Reading a Nanobody Interface on a Thioredoxin-like Domain, One Substitution at a Time

The chemical problem here is a greasy patch edged with polar groups. The target is a thioredoxin-like fold domain-containing protein from Paenibacillaceae, and the site in question gathers target V39, V40, F43, I51 and F52 into a largely hydrophobic surface, with I14 and A54 nearby. A binder has to cover that surface. It also has to satisfy the exposed backbone around target G50 to A54, and live beside two charged residues, K17 and E44. Grease alone will not do it, and neither will hydrogen bonds alone.

The target sequence is: MLIEVVTAGPGCSICEKALKAVSQVALEYPQIETQELHVVDQFERLQELGIFSAGAILINRKVEFTSLPSLSKLRERVQDLLNT

The binder is a nanobody, a single antibody domain that makes most of its contacts through three loops, CDR1, CDR2 and CDR3. Its starting sequence is: EVQLVESGGGVVQPGGSLRLSCAASGSGYTPNFMAWYRQAPGKQRELVALITSDGSTGSADSVKGRFTISRVNAKDTVYLQMNSLRPEDTALYYCYMNAEVDGFVAEYWGQGTLVTVSS

Numbering simply runs along each chain as shown, not by an antibody scheme. Everything that follows, structures and outcomes alike, was computed by a predictive model; none of it has been tested at the bench.

In the starting model, binder L50 in CDR2 and L47 in the framework covered target F43, while binder F33 in CDR1 lay against V39 and F52. From CDR3, the side chains of Y96 and N98 hydrogen-bonded to the target backbone at F52 and A54. Binder D61 sat near target E44, an unfavorable pairing of like charges. Each candidate below was compared with the current lead, meaning the best design up to that point.

The first candidate carried E107Q, in CDR3, and it was predicted to strengthen binding. E107 had made only slight contact with target I51, F52 and S53. Q107 formed a hydrogen bond with S53, and binder S56 settled against V40. A neutral amide probably suits this polar spot better than a full negative charge. E107Q was kept and became the current lead.

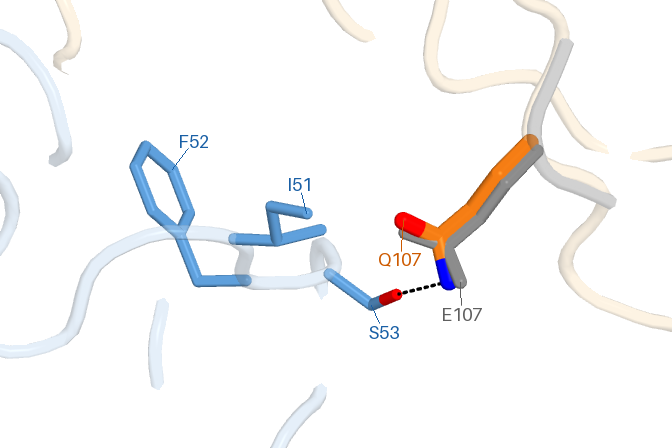
Close-up of E107Q with target I51, F52 and S53; the old side chain is gray, the new one orange and the target's residues blue. The close-ups each come from a single predicted structure, whose polar contacts are dashed; some don't hold up in repeat predictions, and the text doesn't count them.

The next substitution was N98Q, also in CDR3. In silico it underperformed the current lead by a wide margin. N98 had rested against target S53 and hydrogen-bonded to the backbone of A54. Q98 kept both contacts and added a hydrogen bond to the backbone of F52, so the local picture looks richer. Elsewhere, though, F33 lost V39, Y37 lost its hydrogen bond to the G50 backbone, and L47 lost its packing against Q47. The longer side chain may have cost the neighbors their fit. The lead was unchanged.

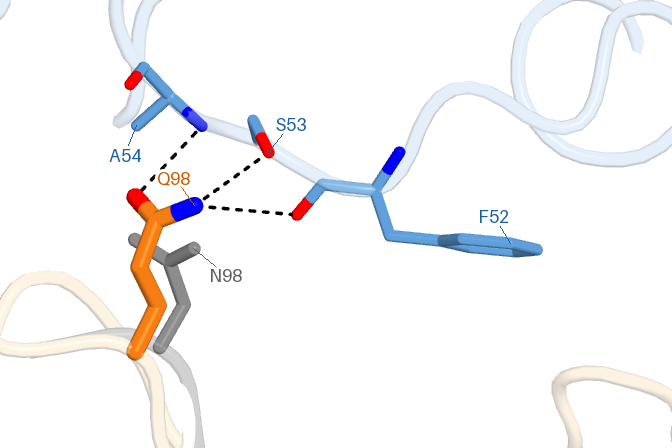
Close-up of N98Q with target F52, S53 and A54.

At the same position, a candidate with N98T was predicted to weaken binding, plainly but less severely than N98Q. T98 still touched target S53 but no longer hydrogen-bonded to the A54 backbone, and Q107 lost its bond to S53. Binder E100 gained a salt bridge with target K17, which evidently did not compensate. The lost polar contacts are a reasonable suspect, though N98Q had kept the A54 bond and fared worse, so that bond cannot be the whole story. N98 stayed.

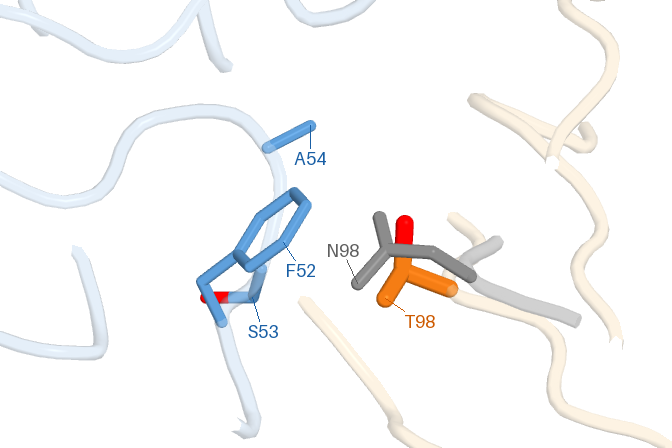
Close-up of N98T with target F52, S53 and A54.

Then came a pair, L50Q in CDR2 with E100S in CDR3, and the predicted loss of binding was large. L50 had covered target V39 and F43; Q50 still touched both and gained a hydrogen bond to the V39 backbone. E100 had rested against target I14, whereas S100 made only faint contact with S13 and I14. A polar side chain in a greasy pocket and a shortened one at the edge are both plausible causes, but the pair cannot tell us which mattered more. Neither was carried forward.

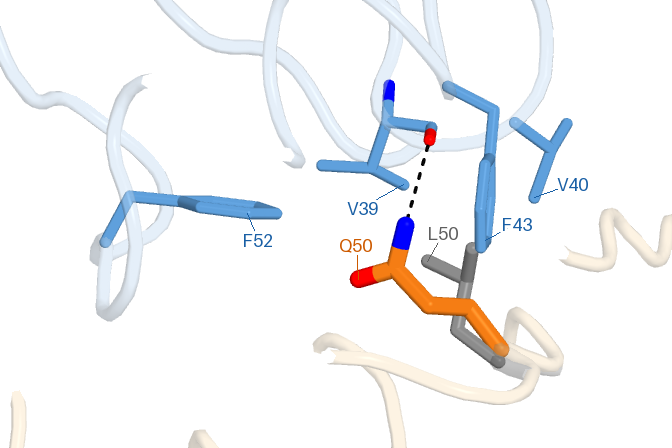
Close-up of L50Q with target V39, V40, F43 and F52.

G58R, in CDR2, left predicted binding about level with the current lead. On paper it had much to offer. G58 had scarcely met target V40 and F43, while R58 lay against both, hydrogen-bonded to the V40 backbone and formed a salt bridge with E44. Against that, S56 lost its contact with V40. The contacts do not explain why so many additions brought no net gain. It is a useful warning against counting interactions, and the lead kept its glycine.

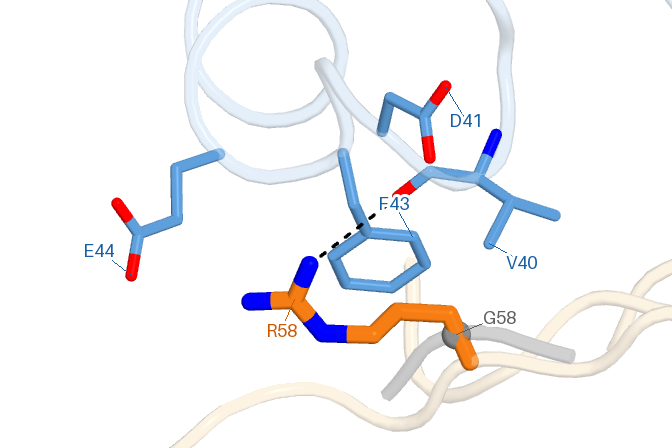
Close-up of G58R with target V40, D41, F43 and E44.

In CDR1, F33Y adds a single hydroxyl group, and the candidate carrying it fell far behind the lead in silico. F33 had packed against target V39 and F52. Y33 kept F52 and gained a hydrogen bond to its backbone, but lost V39. L47, S56 and Q107 each lost a contact as well. The likely reading is that a polar group is poorly tolerated at this greasy position, even when it finds a partner. F33 was retained.

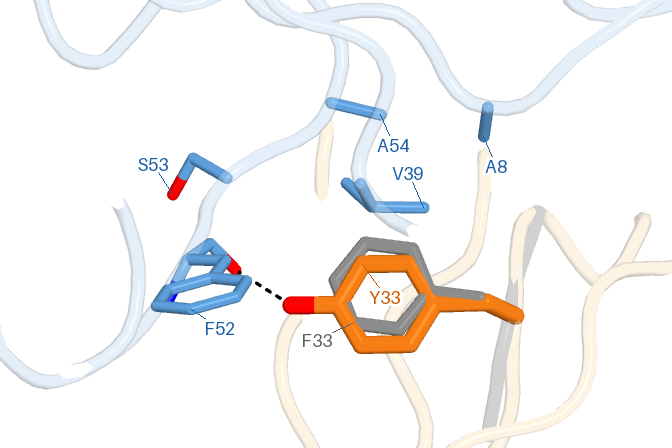
Close-up of F33Y with target A8, V39, F52, S53 and A54.

A CDR2 pair, S56G with S59T, produced no meaningful change in predicted binding. S56 had rested against target V40, and G56 only grazed it. At position 59, both serine and threonine made marginal contact with F43. Binder Y37 picked up packing against I51. The small contact from S56 therefore seems to be worth little, although a modest effect from one substitution could be hiding an opposite one from the other. The current lead stood.

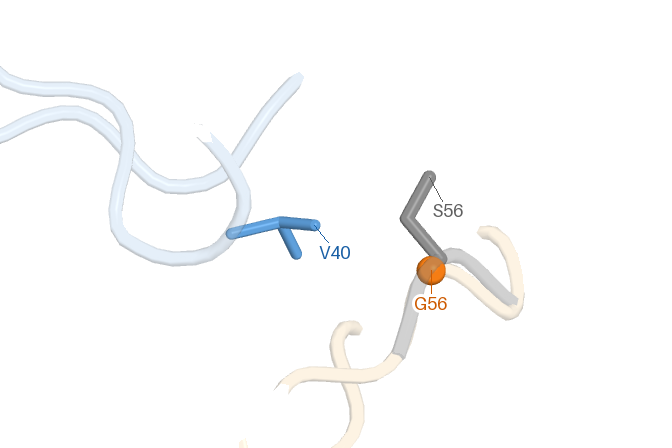
Close-up of S56G with target V40.

Another pair, L50Y with S59T, was predicted to weaken binding severely. Here the whole binder shifted on the target. Y50 left F43 and lay against A8, H38, V39 and V40, T59 brushed V40, and F33 moved from F52 to S53 and A54. Y37 exchanged its hydrogen bond at the G50 backbone for one at F52. S59T had been harmless alongside S56G, so the bulk of Y50 is the likelier cause, but this pair does not prove it. L50 remained in the lead.

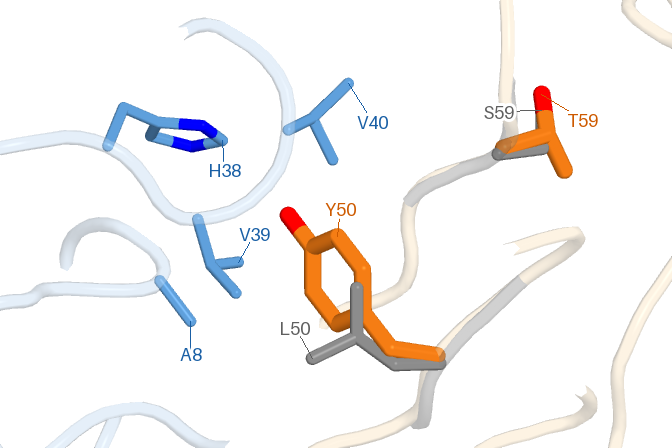
Close-up of L50Y and S59T with target A8, H38, V39 and V40, the old binder laid onto the new pose.

L50W put the largest side chain at that position, on its own, and it underperformed badly in silico. The model could not settle on a trustworthy placement for the binder, so there are no new contacts to interpret. What was given up is clear enough: leucine's cover over target V39 and F43. Tryptophan is hydrophobic too, so size is the natural suspect. The lead did not move.

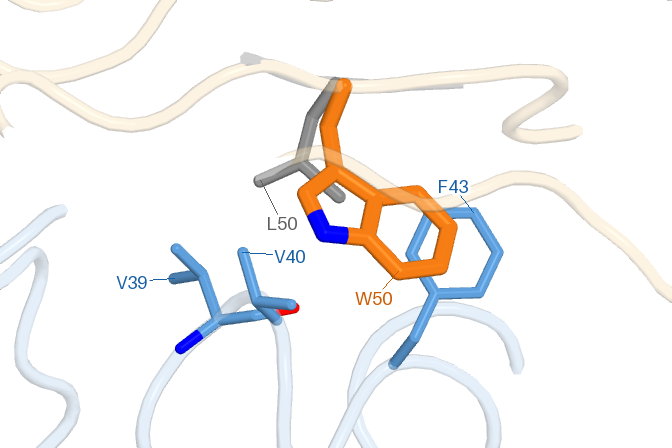
Close-up of L50W with target V39, V40 and F43, the variant laid onto the earlier design's pose.

Back in CDR3, N98R was also predicted to weaken binding by a large amount. Again the binding arrangement became uncertain, leaving nothing reliable to say about R98 itself. N98 had offered a compact, neutral side chain to target S53 and the A54 backbone. Arginine is both longer and charged, and either property could be at fault. Asparagine was kept.

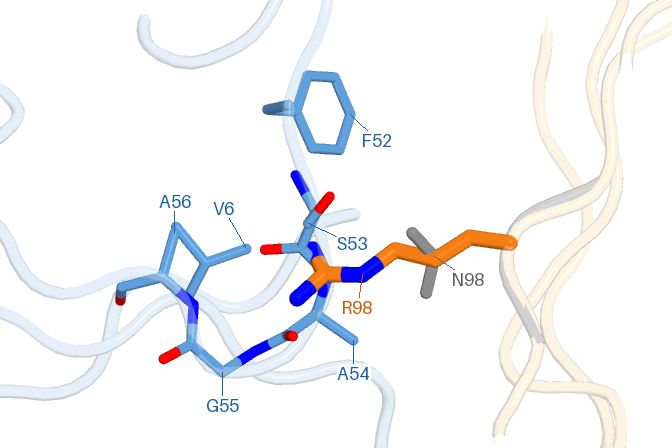
Close-up of N98R with target V6, F52, S53, A54, G55 and A56, the variant laid onto the earlier design's pose.

The candidate with L50Y and S56L together dropped far below the lead in predicted binding, and its placement on the target could not be trusted. Before the change, L50 covered V39 and F43, and S56 touched V40. Two larger side chains in one small loop may simply have been too much bulk, but their effects cannot be separated here. Both were set aside.

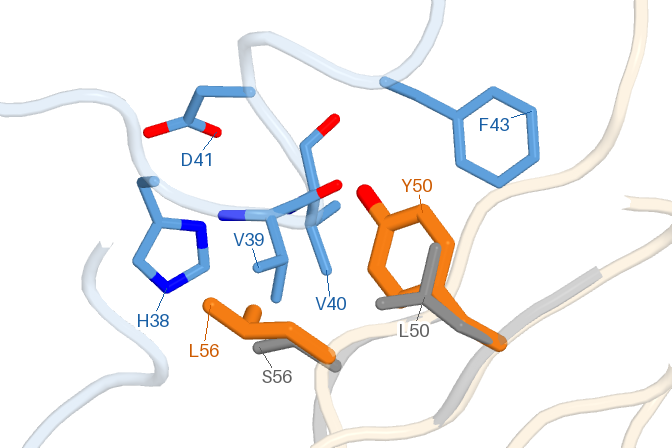
Close-up of L50Y and S56L with target H38, V39, V40, D41 and F43, the variant laid onto the earlier design's pose.

L50H was paired with Y96L, joining a CDR2 change to one in CDR3. Predicted binding suffered heavily, and once more no dependable arrangement emerged. The pair removed leucine's greasy contact with V39 and F43, and also the tyrosine side chain that hydrogen-bonded to the F52 backbone. Leucine cannot make that bond. Either loss could matter, and the blame cannot be divided. The lead was untouched.

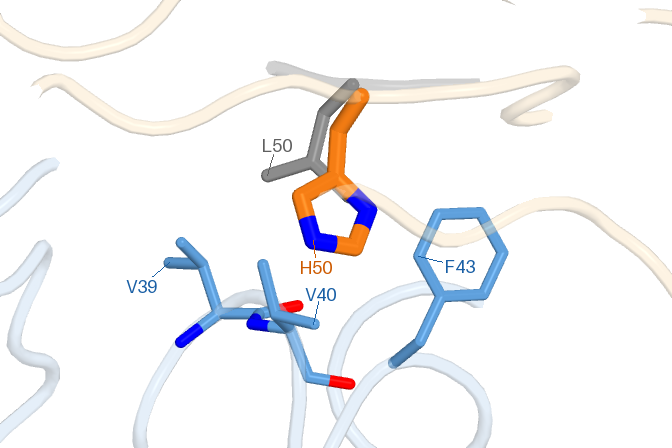
Close-up of L50H with target V39, V40 and F43, the variant laid onto the earlier design's pose.

T52A, in CDR2, came out about even with the current lead. T52 had rested against target A8; A52 made only weak contact with A8, V39 and V40. Meanwhile Y37 gained packing against G50 and I51, and L50 reached F52. Trimming this side chain seems to cost little, perhaps because those neighbors made up for it. With no clear advantage, it was not adopted.

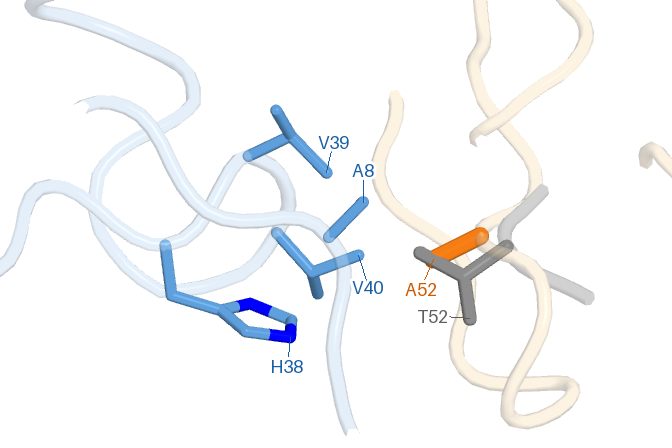
Close-up of T52A with target A8, H38, V39 and V40.

L50M is a gentle change, one flexible hydrophobic side chain for another, yet it was predicted to weaken binding, though not drastically. M50 kept V39 and F43 and added V40, while Y37 gained I51. Nothing in those contacts accounts for the loss. All one can say is that being hydrophobic was not sufficient at position 50, and that leucine held its place.

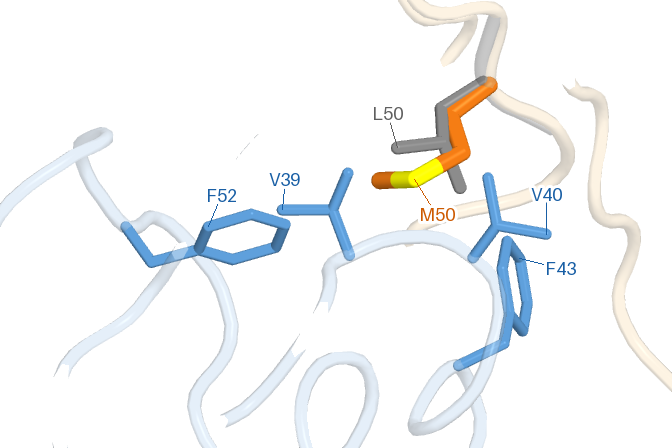
Close-up of L50M with target V39, V40, F43 and F52.

With L50N and T52Y combined, the candidate did far worse than the lead in silico, and the predicted placement was again unreliable. L50 had met V39 and F43, and T52 had met A8. Asparagine brings polarity to the greasy spot, while tyrosine brings bulk beside it. Both are plausible problems, and the pair leaves them entangled. Neither entered the lead.

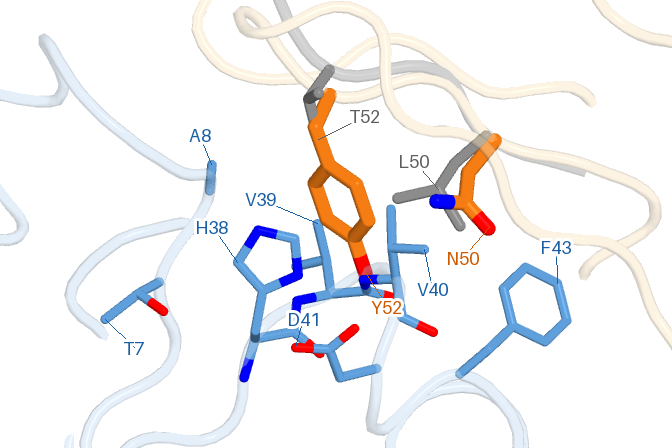
Close-up of T52Y and L50N with target T7, A8, H38, V39, V40, D41 and F43, the variant laid onto the earlier design's pose.

A CDR1 pair, P31V with N32D, outperformed the current lead in silico. Position 31 had no lasting target contact before or after. N32 had touched A54; D32 touched both C12 and A54. Binder E100 now rested against S13 and hydrogen-bonded to the backbone of S13 and I14, while Q107 lost its hydrogen bond to S53. The new polar contacts from E100 may well have helped, but credit cannot be split between the two substitutions. Both were carried forward in the new lead.

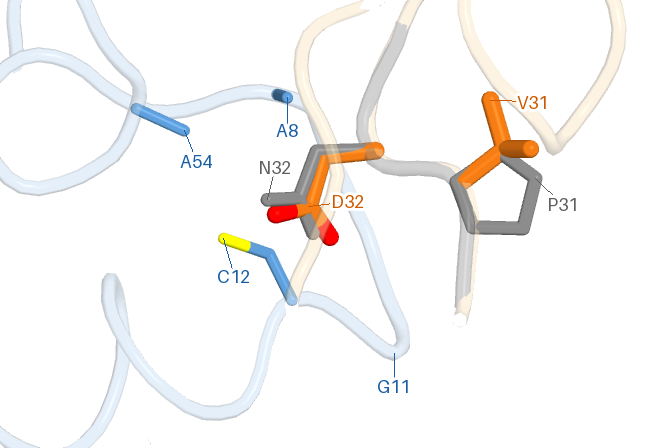
Close-up of N32D and P31V with target A8, G11, C12 and A54.

V105G, in CDR3, was likewise predicted to strengthen binding. V105 had packed against target I14, and G105 barely reached it, so a hydrophobic contact was surrendered. In return, F33 gained A54, Y37 gained G50 and L50 gained F52, while D32 let go of A54. A smaller residue may have allowed a better fit elsewhere. V105G joined the current lead.

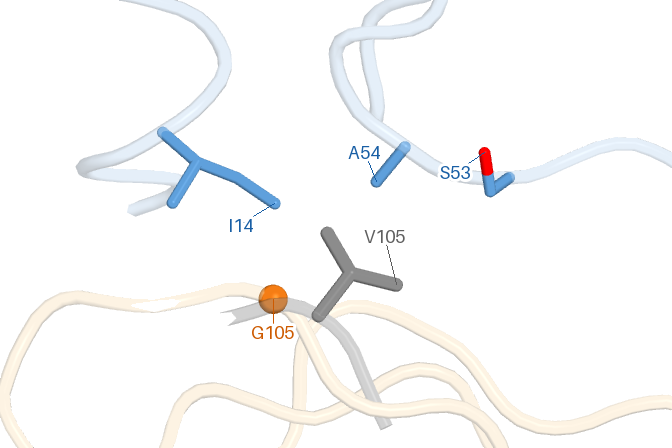
Close-up of V105G with target I14, S53 and A54.

On that background, Y96S was predicted to weaken binding. Y96 had lain against target I51 and hydrogen-bonded to the F52 backbone. S96 kept no lasting contact. Q107 picked up a hydrogen bond to the F52 backbone, but Y37, T52 and N98 each lost packing. Serine lacks the aromatic ring and the reach of tyrosine, which probably explains much of the drop. Y96 was kept.

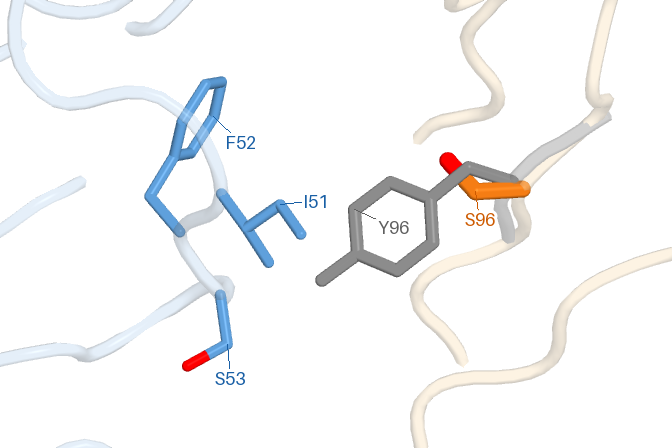
Close-up of Y96S with target I51, F52 and S53.

The CDR2 pair G58A with S59D matched the current lead, with no clear difference in predicted binding. A58 made somewhat firmer contact with V40 and F43 than G58 had, D59 still only skimmed F43, and T52 lost its touch on A8. Small gains and losses may have balanced, though the pair cannot show that for either position. The lead was left as it stood.

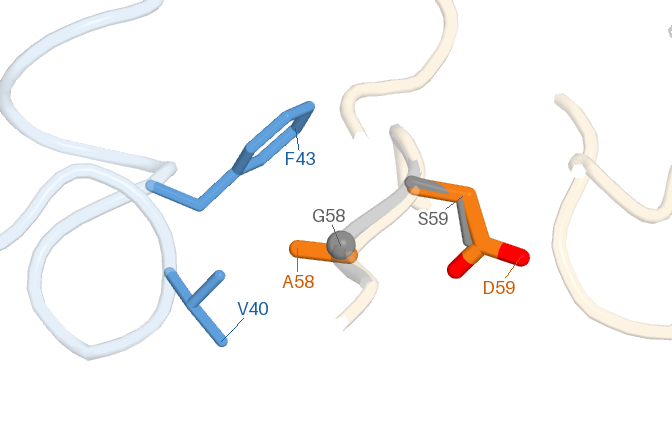
Close-up of G58A and S59D with target V40 and F43.

That was the last candidate, so the best design overall is the starting nanobody with E107Q, P31V, N32D and V105G. It is predicted to bind far more strongly than the starting design. Its sequence is: EVQLVESGGGVVQPGGSLRLSCAASGSGYTVDFMAWYRQAPGKQRELVALITSDGSTGSADSVKGRFTISRVNAKDTVYLQMNSLRPEDTALYYCYMNAEVDGFGAQYWGQGTLVTVSS

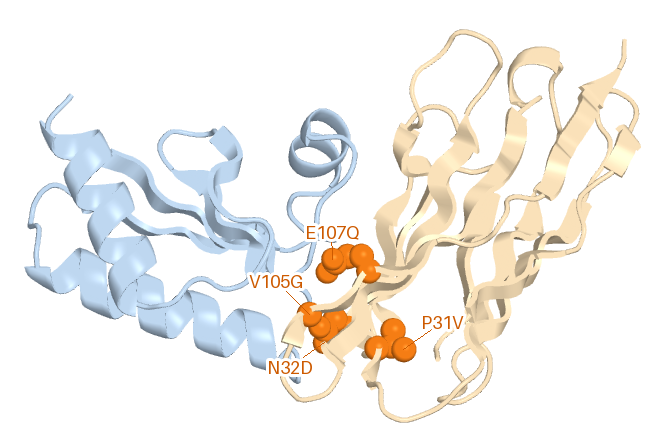
The whole final complex, target pale blue and binder pale orange, with the side chains that differ from the start shown as orange spheres.

What, then, does this target want from a binder? The predictions favor leucine at binder position 50, over target V39, F43 and F52. Methionine, the closest substitute, was worse, and tryptophan was much worse; the polar replacements and tyrosine also failed, though always in company. At position 33 they favor phenylalanine over tyrosine, keeping the ring free of an added polar group.

In CDR3, the predictions favor a compact asparagine at 98, near target S53 and the A54 backbone, since threonine, glutamine and arginine all fell short. They favor tyrosine at 96, where an aromatic ring meets I51 and a polar group meets the F52 backbone. Neutral glutamine at 107 looks better than glutamate, and glycine at 105 better than valine. E100 is worth keeping for its contacts with target S13 and I14, although its replacement was only tried alongside L50Q. The pair V31 and D32 is best treated as a unit until each is tested alone.

The rim of CDR2, at positions 52, 56, 58 and 59, looks more forgiving of small changes, but not a place to expect easy gains. The things to avoid are bulk or polarity at position 50, extra length at 98, and the assumption that more contacts mean tighter binding. Binder D61, still close to target E44, remains an untested question.